# Nanobody substitutions against a muconolactone isomerase domain

The target is a muconolactone isomerase domain-containing protein from Acidobacteriota.

Target sequence: MQFLVLTERKTDHFPAEEWTRERIAAEGQRVRELYGAGVVRSIWRRKDKPGAALLIEASSEAAAREAIESLPLAKLGMISFPVVTELEPYPALGPS

Starting nanobody, numbered sequentially: EVQLVESGGGLVQPGGSLRLSCAASGFTSSFYFDAWFRQAPGKEREGVSGIFSFFDLTYYADSVKGRFTISSDNAKNTVYLQMNSLRPEDTAVYYCARDDLDFVTSSDDDDFEYWGKGTLVTVSS

Predicted structure:
Amino acid sequence: MQFLVLTERKTDHFPAEEWTRERIAAEGQRVRELYGAGVVRSIWRRKDKPGAALLIEASSEAAAREAIESLPLAKLGMISFPVVTELEPYPALGPS
Amino acid sequence: EVQLVESGGGLVQPGGSLRLSCAASGFTSSFYFDAWFRQAPGKEREGVSGIFSFFDLTYYADSVKGRFTISSDNAKNTVYLQMNSLRPEDTAVYYCARDDLDFVTSSDDDDFEYWGKGTLVTVSS
Repeated sequence: MQFLVLTERKTDHFPAEEWTRERIAAEGQRVRELYGAGVVRSIWRRKDKPGAALLIEASSEAAAREAIESLPLAKLGMISFPVVTELEPYPALGPS
Repeated sequence: EVQLVESGGGLVQPGGSLRLSCAASGFTSSFYFDAWFRQAPGKEREGVSGIFSFFDLTYYADSVKGRFTISSDNAKNTVYLQMNSLRPEDTAVYYCARDDLDFVTSSDDDDFEYWGKGTLVTVSS
């Protein structure tokens, strides 16, 4: 199953010094691990808010949430997930 | 070849403004942190400002908050430092530095992998 996830960085609650090079590097490394495992299929930077958009491949919503919650910034409570929704293929782009 | 090239330094009167540019070339990574450092004669090099360009996350030393603004133009691979309300104590050689976040071993401000040659800023009457 595929899930859309939108994240938001809690920049109002965590001052700039909390977003250290070490924490951001660890976040990127965990994203790469999830990408290599086929769990994160795509990730984009949001342009409307501080955050990311992710396409997640998981067996359930609970598994998708577990994967997202394994992100270092998520474990620190520094990001939120206002959108987690399962996706289905749009019929008009499928085989005729 | 990997390069960071600073420009925009010069002589300016107290209260004046300058904009420094740091042009990056030859880098293949898109996962990095850029920073400005400065070193006055007889003093240790100090961090001034930093940016995660892909997050628009910015950092400022207390001594420059409200006067300096860091920004980036990712299409031009360039980081800027807008320096306003300049003071004589801002006189220094300003260096651009980049750290590849794939290999961060420390959050020490002086532990950067790539450095420019510097550009001199002199604030004097």

All structures and binding effects described here are computed, not measured.

## 1. F54A+D109E

The starting nanobody is the initial reference. Its F54, in CDR2, hydrogen-bonds through the backbone to target strand residue R45, while D109, in CDR3, only grazes target R21. The predicted effect of F54A+D109E is that binding gets much weaker. The variant cannot be placed reliably on the target, so its contacts offer no explanation.

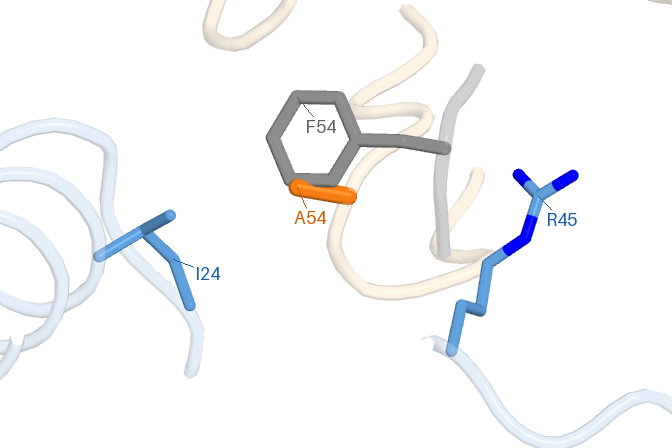
F54A near target I24 and R45, overlaid on the reference pose, with the old side chain gray, the new one orange and target residues blue. These views use one predicted model apiece and draw its polar contacts as dashes; the text goes by what most predictions agree on, which may be fewer bonds.

## 2. F31W+L101P

Binder F31, in CDR1, lies against target helix residues I24, A25 and G28, and L101, in CDR3, rests on target R21. F31W+L101P is predicted to weaken binding greatly. No dependable pose emerges. Tryptophan may crowd the helix, or proline may distort CDR3.

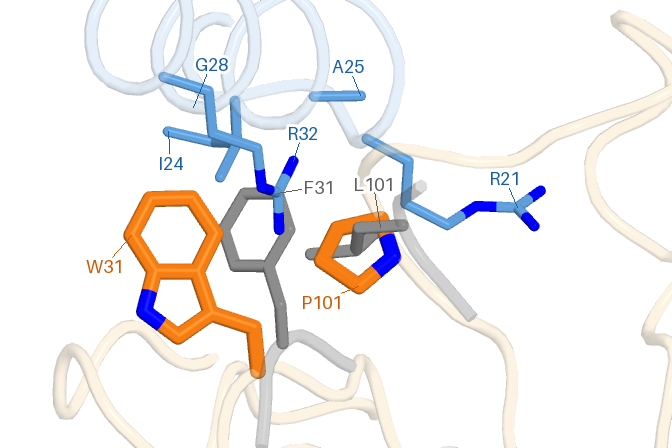
F31W+L101P overlaid on the reference pose, with target R21, I24, A25, G28 and R32.

## 3. L101K+D102N

Next to binder L101 and its contact with target R21, D102 forms a salt bridge with target R32. The binder with L101K+D102N is expected to bind far less avidly than the reference. Its placement is uncertain, but adding a positive charge and removing a negative one beside these arginines is plausibly unfavorable.

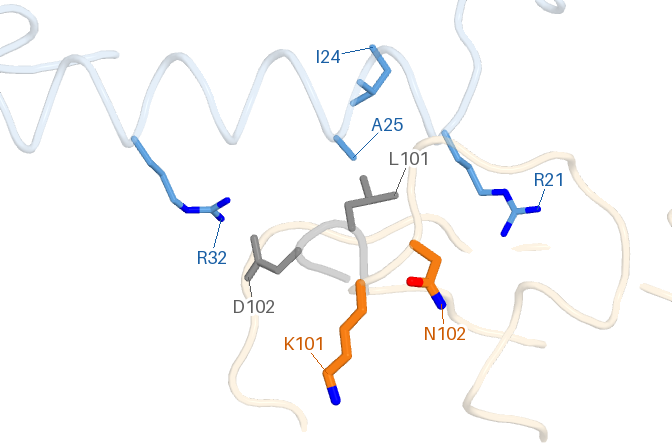
L101K+D102N overlaid on the reference pose, with target R21, I24, A25 and R32.

## 4. F31M+F54Y

Binder F31 covers target I24, A25 and G28, and the F54 backbone bonds to target R45. Relative to the reference, F31M+F54Y makes the predicted interaction weaker. Again the pose is unreliable. Flexible methionine may cover the helix less well than a flat ring, although the tyrosine could equally be responsible.

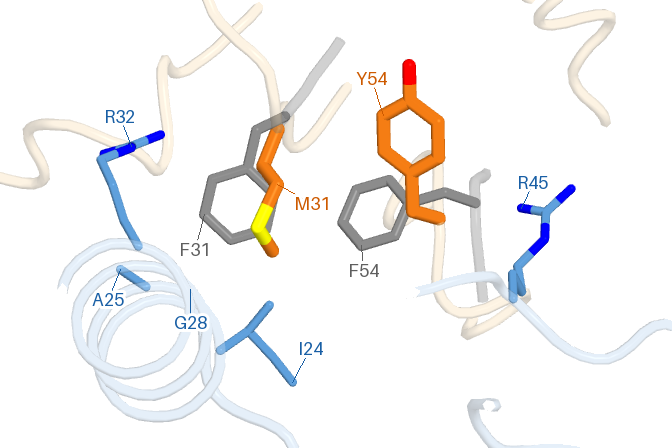
F31M+F54Y with target I24, A25, G28, R32 and R45.

## 5. F33L+D102T

Binder F33, in CDR1, presses against target R21, and D102 pairs with target R32. The computed effect of F33L+D102T is that binding gets weaker. L33 still touches R21, but binder L101 shifts from R21 to target I24. T102 contacts R32 and bonds to it through the backbone, which may not compensate for losing both the salt bridge and the ring at position 33.

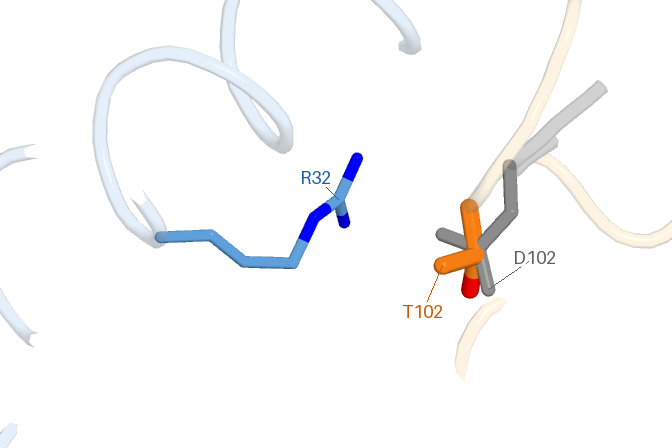
D102T beside target R32.

## 6. L57I+S107N

Binder L57, in CDR2, brushes target R9 and W19, and S107, in CDR3, makes a backbone hydrogen bond to target R21. L57I+S107N is predicted to strengthen binding, and the variant becomes the reference.

I57 settles against target A16 and W19. N107 keeps the backbone bond and adds hydrogen bonds to the R21 and E22 main chain and to the E22 side chain, consistent with an amide that both donates and accepts. Binder V104 also reaches E22. These gains apparently outweigh a lost backbone bond from binder S53 to target R45.

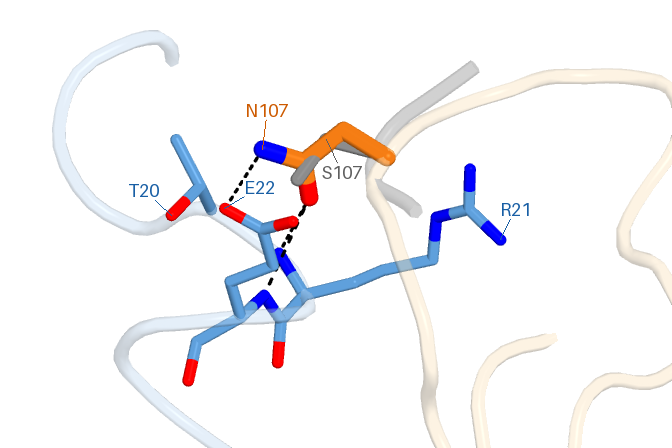
S107N with target T20, R21 and E22.

## 7. L101V+D108R

Both CDR3 residues engage target R21, L101 by packing and D108 through its backbone. The binder with L101V+D108R is expected to bind far less avidly than the reference. V101 touches target A25 instead, and R108 finds no stable partner. Binder Y59 loses target A16 and E17, although F54 and I57 gain contacts with target R45 and I24. Valine may be too short to reach R21, which may also repel the new arginine.

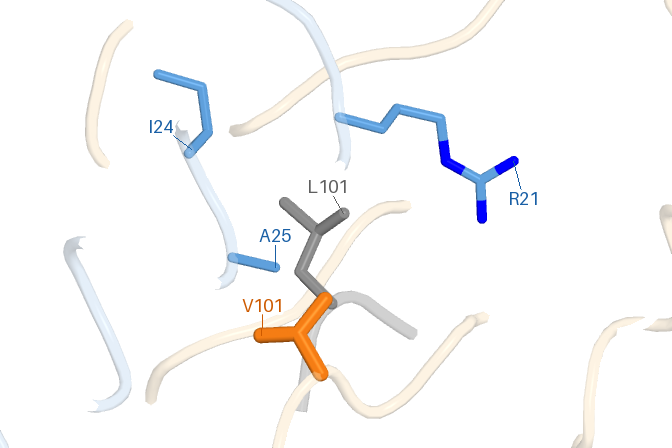
L101V with target R21, I24 and A25.

## 8. F54W+D102E

Binder F54 holds target R45 by a backbone bond, and D102 is salt-bridged to target R32. Relative to the reference, F54W+D102E makes the predicted interaction stronger, and both substitutions are carried forward.

W54 retains the bond and lies against target W44 and R45, probably because its larger ring covers more of the strand. Binder S53 recovers its bond to R45, and binder D56 gains a salt bridge there. E102 rests against R32 without a salt bridge, so that ion pair appears dispensable.

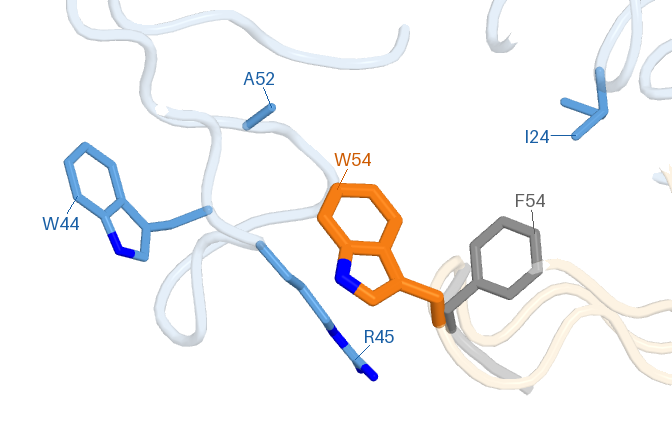
F54W with target I24, W44, R45 and A52.

## 9. W54Y+D109E

Binder W54 spans target W44 and R45, and D109 now forms a salt bridge with target R21. The predicted effect of W54Y+D109E is that binding gets much weaker. Y54 keeps R45 but loses W44, and E109 scarcely contacts R21. Binder V104 leaves target E22, while L101 gains target A25. The smaller ring may cover too little, and the longer acid may misplace its charge.

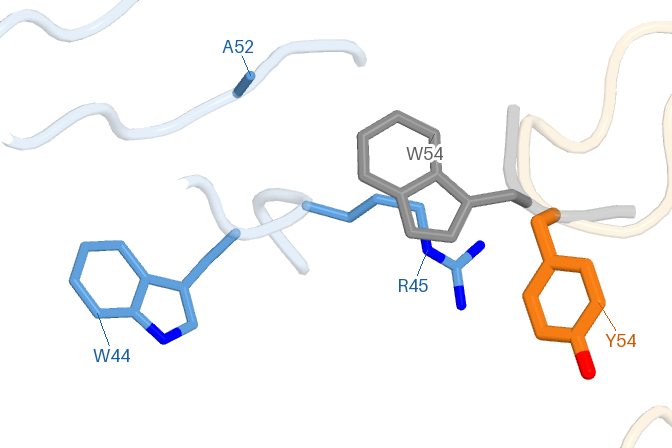
W54Y with target W44, R45 and A52.

## 10. E102Y+F112I

In CDR3, E102 lies against target R32 and F112 against target R21. E102Y+F112I is predicted to strengthen binding, giving a new reference. Both replacements keep their partners, while binder D108 loses its backbone bond to R21. The contacts do not explain the gain, though a tyrosine ring could offer arginine a broader surface.

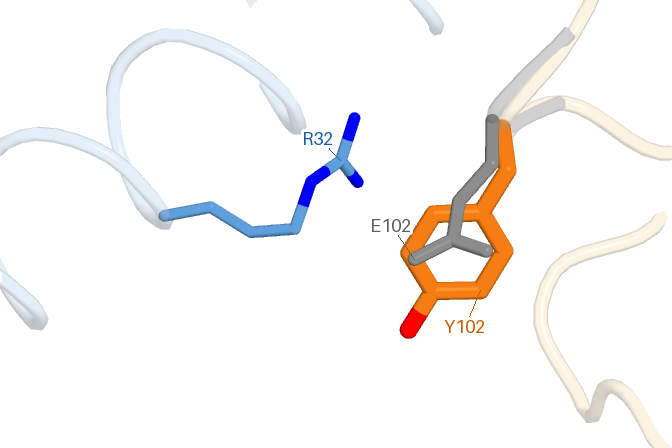
E102Y beside target R32.

## 11. F33L+D56N

Binder F33 contacts target R21, and D56, in CDR2, pairs with target R45. The binder with F33L+D56N is expected to bind far less avidly than the reference. L33 has no persistent contact, and neutral N56 only skims R45. Binder L101 loses R21, N107 loses its backbone bond to R21, and Y59 leaves target E17. The broken salt bridge and looser packing around R21 may both contribute.

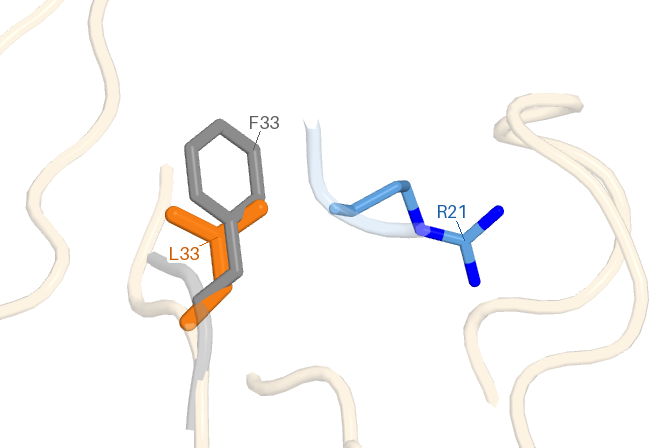
F33L near target R21.

## 12. F33I+S106F

Binder F33 sits against target R21, whereas S106, in CDR3, is only marginally in contact with target R21 and E22. Relative to the reference, F33I+S106F makes the predicted interaction much weaker. I33 still touches R21, F106 reaches target A26, and binder Y102 gains a backbone bond to target R32. However, binder F52 and L101 lose R21, and Y59 loses target E17. Removing one ring or adding the other may shift the binder.

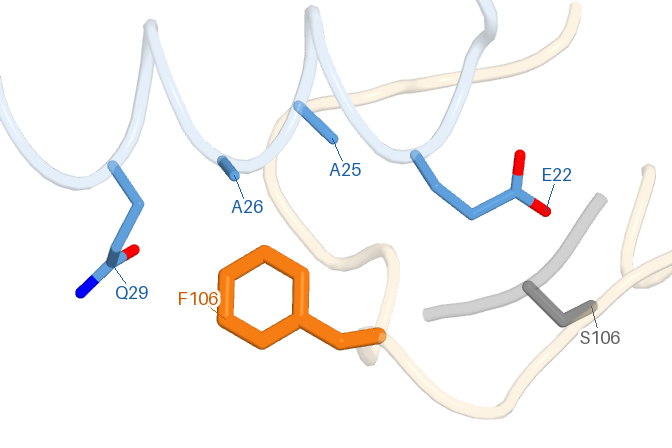
S106F with target E22, A25, A26 and Q29, with the old binder overlaid on the new pose.

## 13. F52W+W54H

In CDR2, F52 contacts target R21 and I24, and W54 covers target W44 and R45. The computed effect of F52W+W54H is that binding gets much weaker. No trustworthy pose is obtained. Tryptophan may be too bulky at position 52, or histidine too small and polar at position 54.

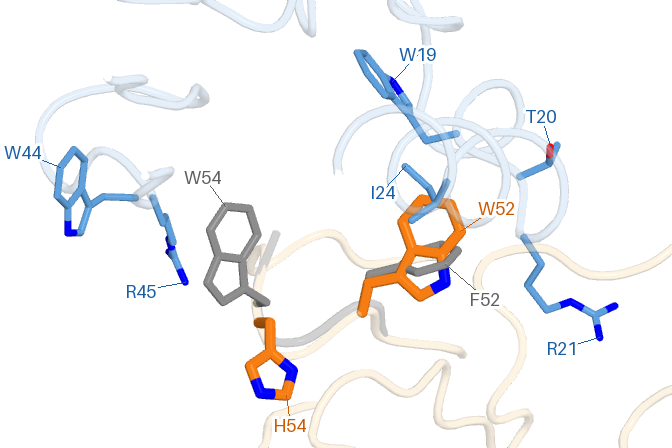
F52W+W54H overlaid on the reference pose, with target W19, T20, R21, I24, W44 and R45.

## 14. F52I+S106T

Binder F52 lies across target R21 and I24, and S106 grazes target R21 and E22. F52I+S106T leaves predicted binding essentially unchanged, and the reference is retained. I52 keeps only I24, and T106 remains peripheral. Binder Y59 loses target E17, and N107 loses a backbone bond to E22. Position 52 therefore seems to tolerate a smaller hydrophobic residue.

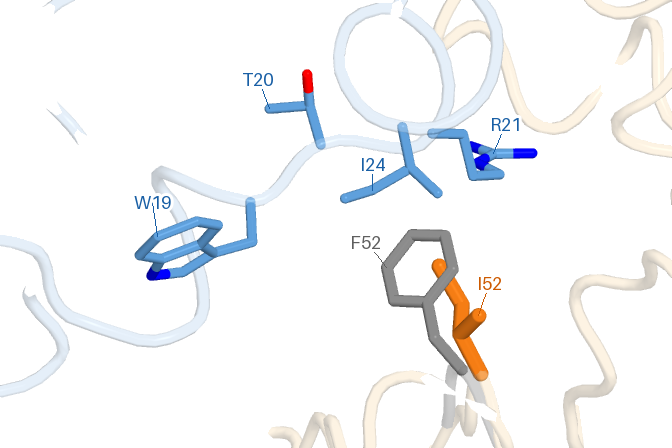
F52I with target W19, T20, R21 and I24.

## 15. F55Y+F103K

Binder F55, in CDR2, rests against target R9 and I24 and bonds to R9 through its backbone, while F103, in CDR3, has no lasting target contact. The binder with F55Y+F103K is expected to bind more avidly than the reference, which it replaces. Y55 makes the same contacts and K103 makes none, leaving the gain unexplained. The added hydroxyl may help, as may replacing an unused hydrophobic ring with a charged residue.

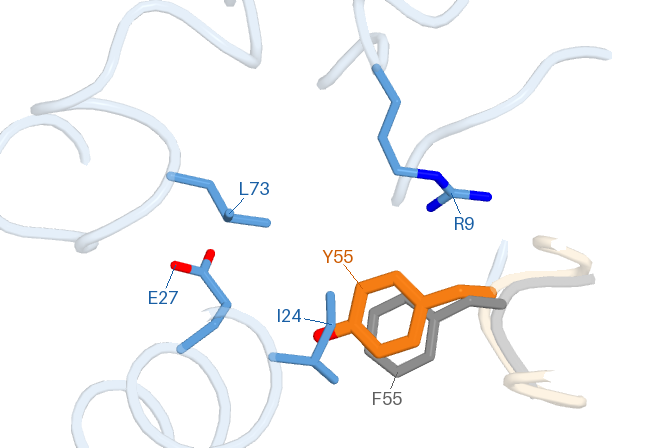
F55Y with target R9, I24, E27 and L73.

## 16. Y55F+I57E

Binder Y55 engages target R9 and I24, and I57 leans on target W19. Relative to the reference, Y55F+I57E makes the predicted interaction much weaker. F55 keeps its packing but loses the backbone bond to R9, and E57 only brushes target R9, T11, W19 and P50. Binder W54 loses target W44, although N107 gains a hydrogen bond to target E22. Since earlier references tolerate F55, placing a charge at the hydrophobic W19 contact is the likelier cause.

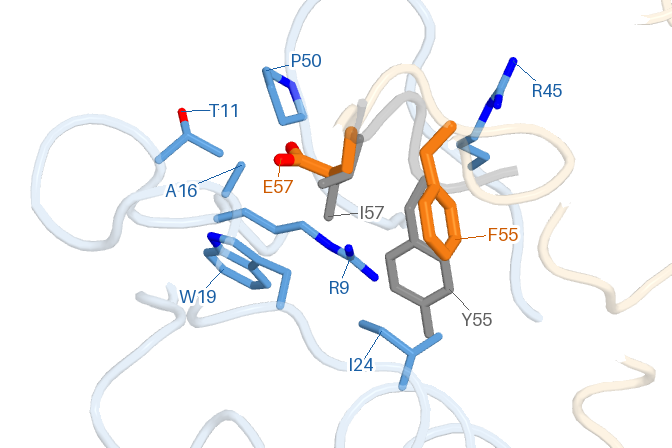
Y55F+I57E with target R9, T11, A16, W19, I24, R45 and P50.

## Final design and target preferences

The best design is variant 15, which carries F54W+F55Y+L57I+D102Y+F103K+S107N+F112I. It has a confidently modelled interface and is predicted to bind much more strongly than the starting nanobody.

Final sequence: EVQLVESGGGLVQPGGSLRLSCAASGFTSSFYFDAWFRQAPGKEREGVSGIFSWYDITYYADSVKGRFTISSDNAKNTVYLQMNSLRPEDTAVYYCARDDLYKVTSNDDDDIEYWGKGTLVTVSS

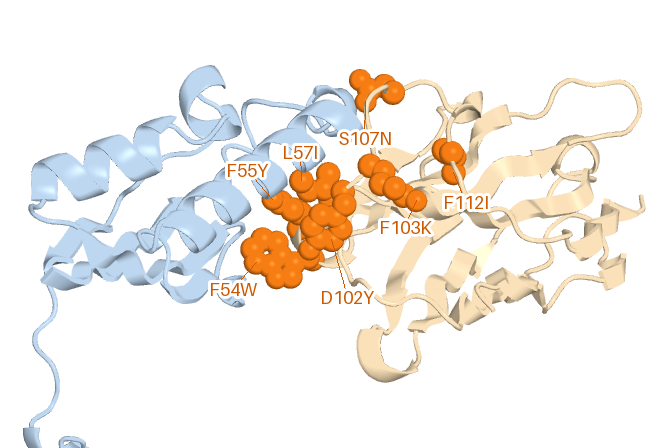
The final complex, with the target pale blue, the binder pale orange and side chains that differ from the start shown as orange spheres.

Because substitutions come in pairs, individual preferences are inferences. The predictions favor enclosing target R21 with an aromatic ring at binder position 33, hydrophobic residues at 52, 101, 104 and 112, and aspartates at 99 and 109 for salt bridges. Along the target helices, they favor binder F31 over I24, A25 and G28, N107 bonding to R21 and E22, and Y102 against R32.

In CDR2, they favor W54 across target I43, W44 and R45, with backbone bonds from binder positions 53 and 54 to R45. They also favor keeping binder D56 acidic, Y55 against target R9 and I24, and I57 against target W19.

The predictions argue against smaller residues at binder positions 33 and 54, replacing F31 or L101, added bulk at 52, a large ring at 106, lengthening D109, and placing an acid at 57 or a positive charge close to target R21.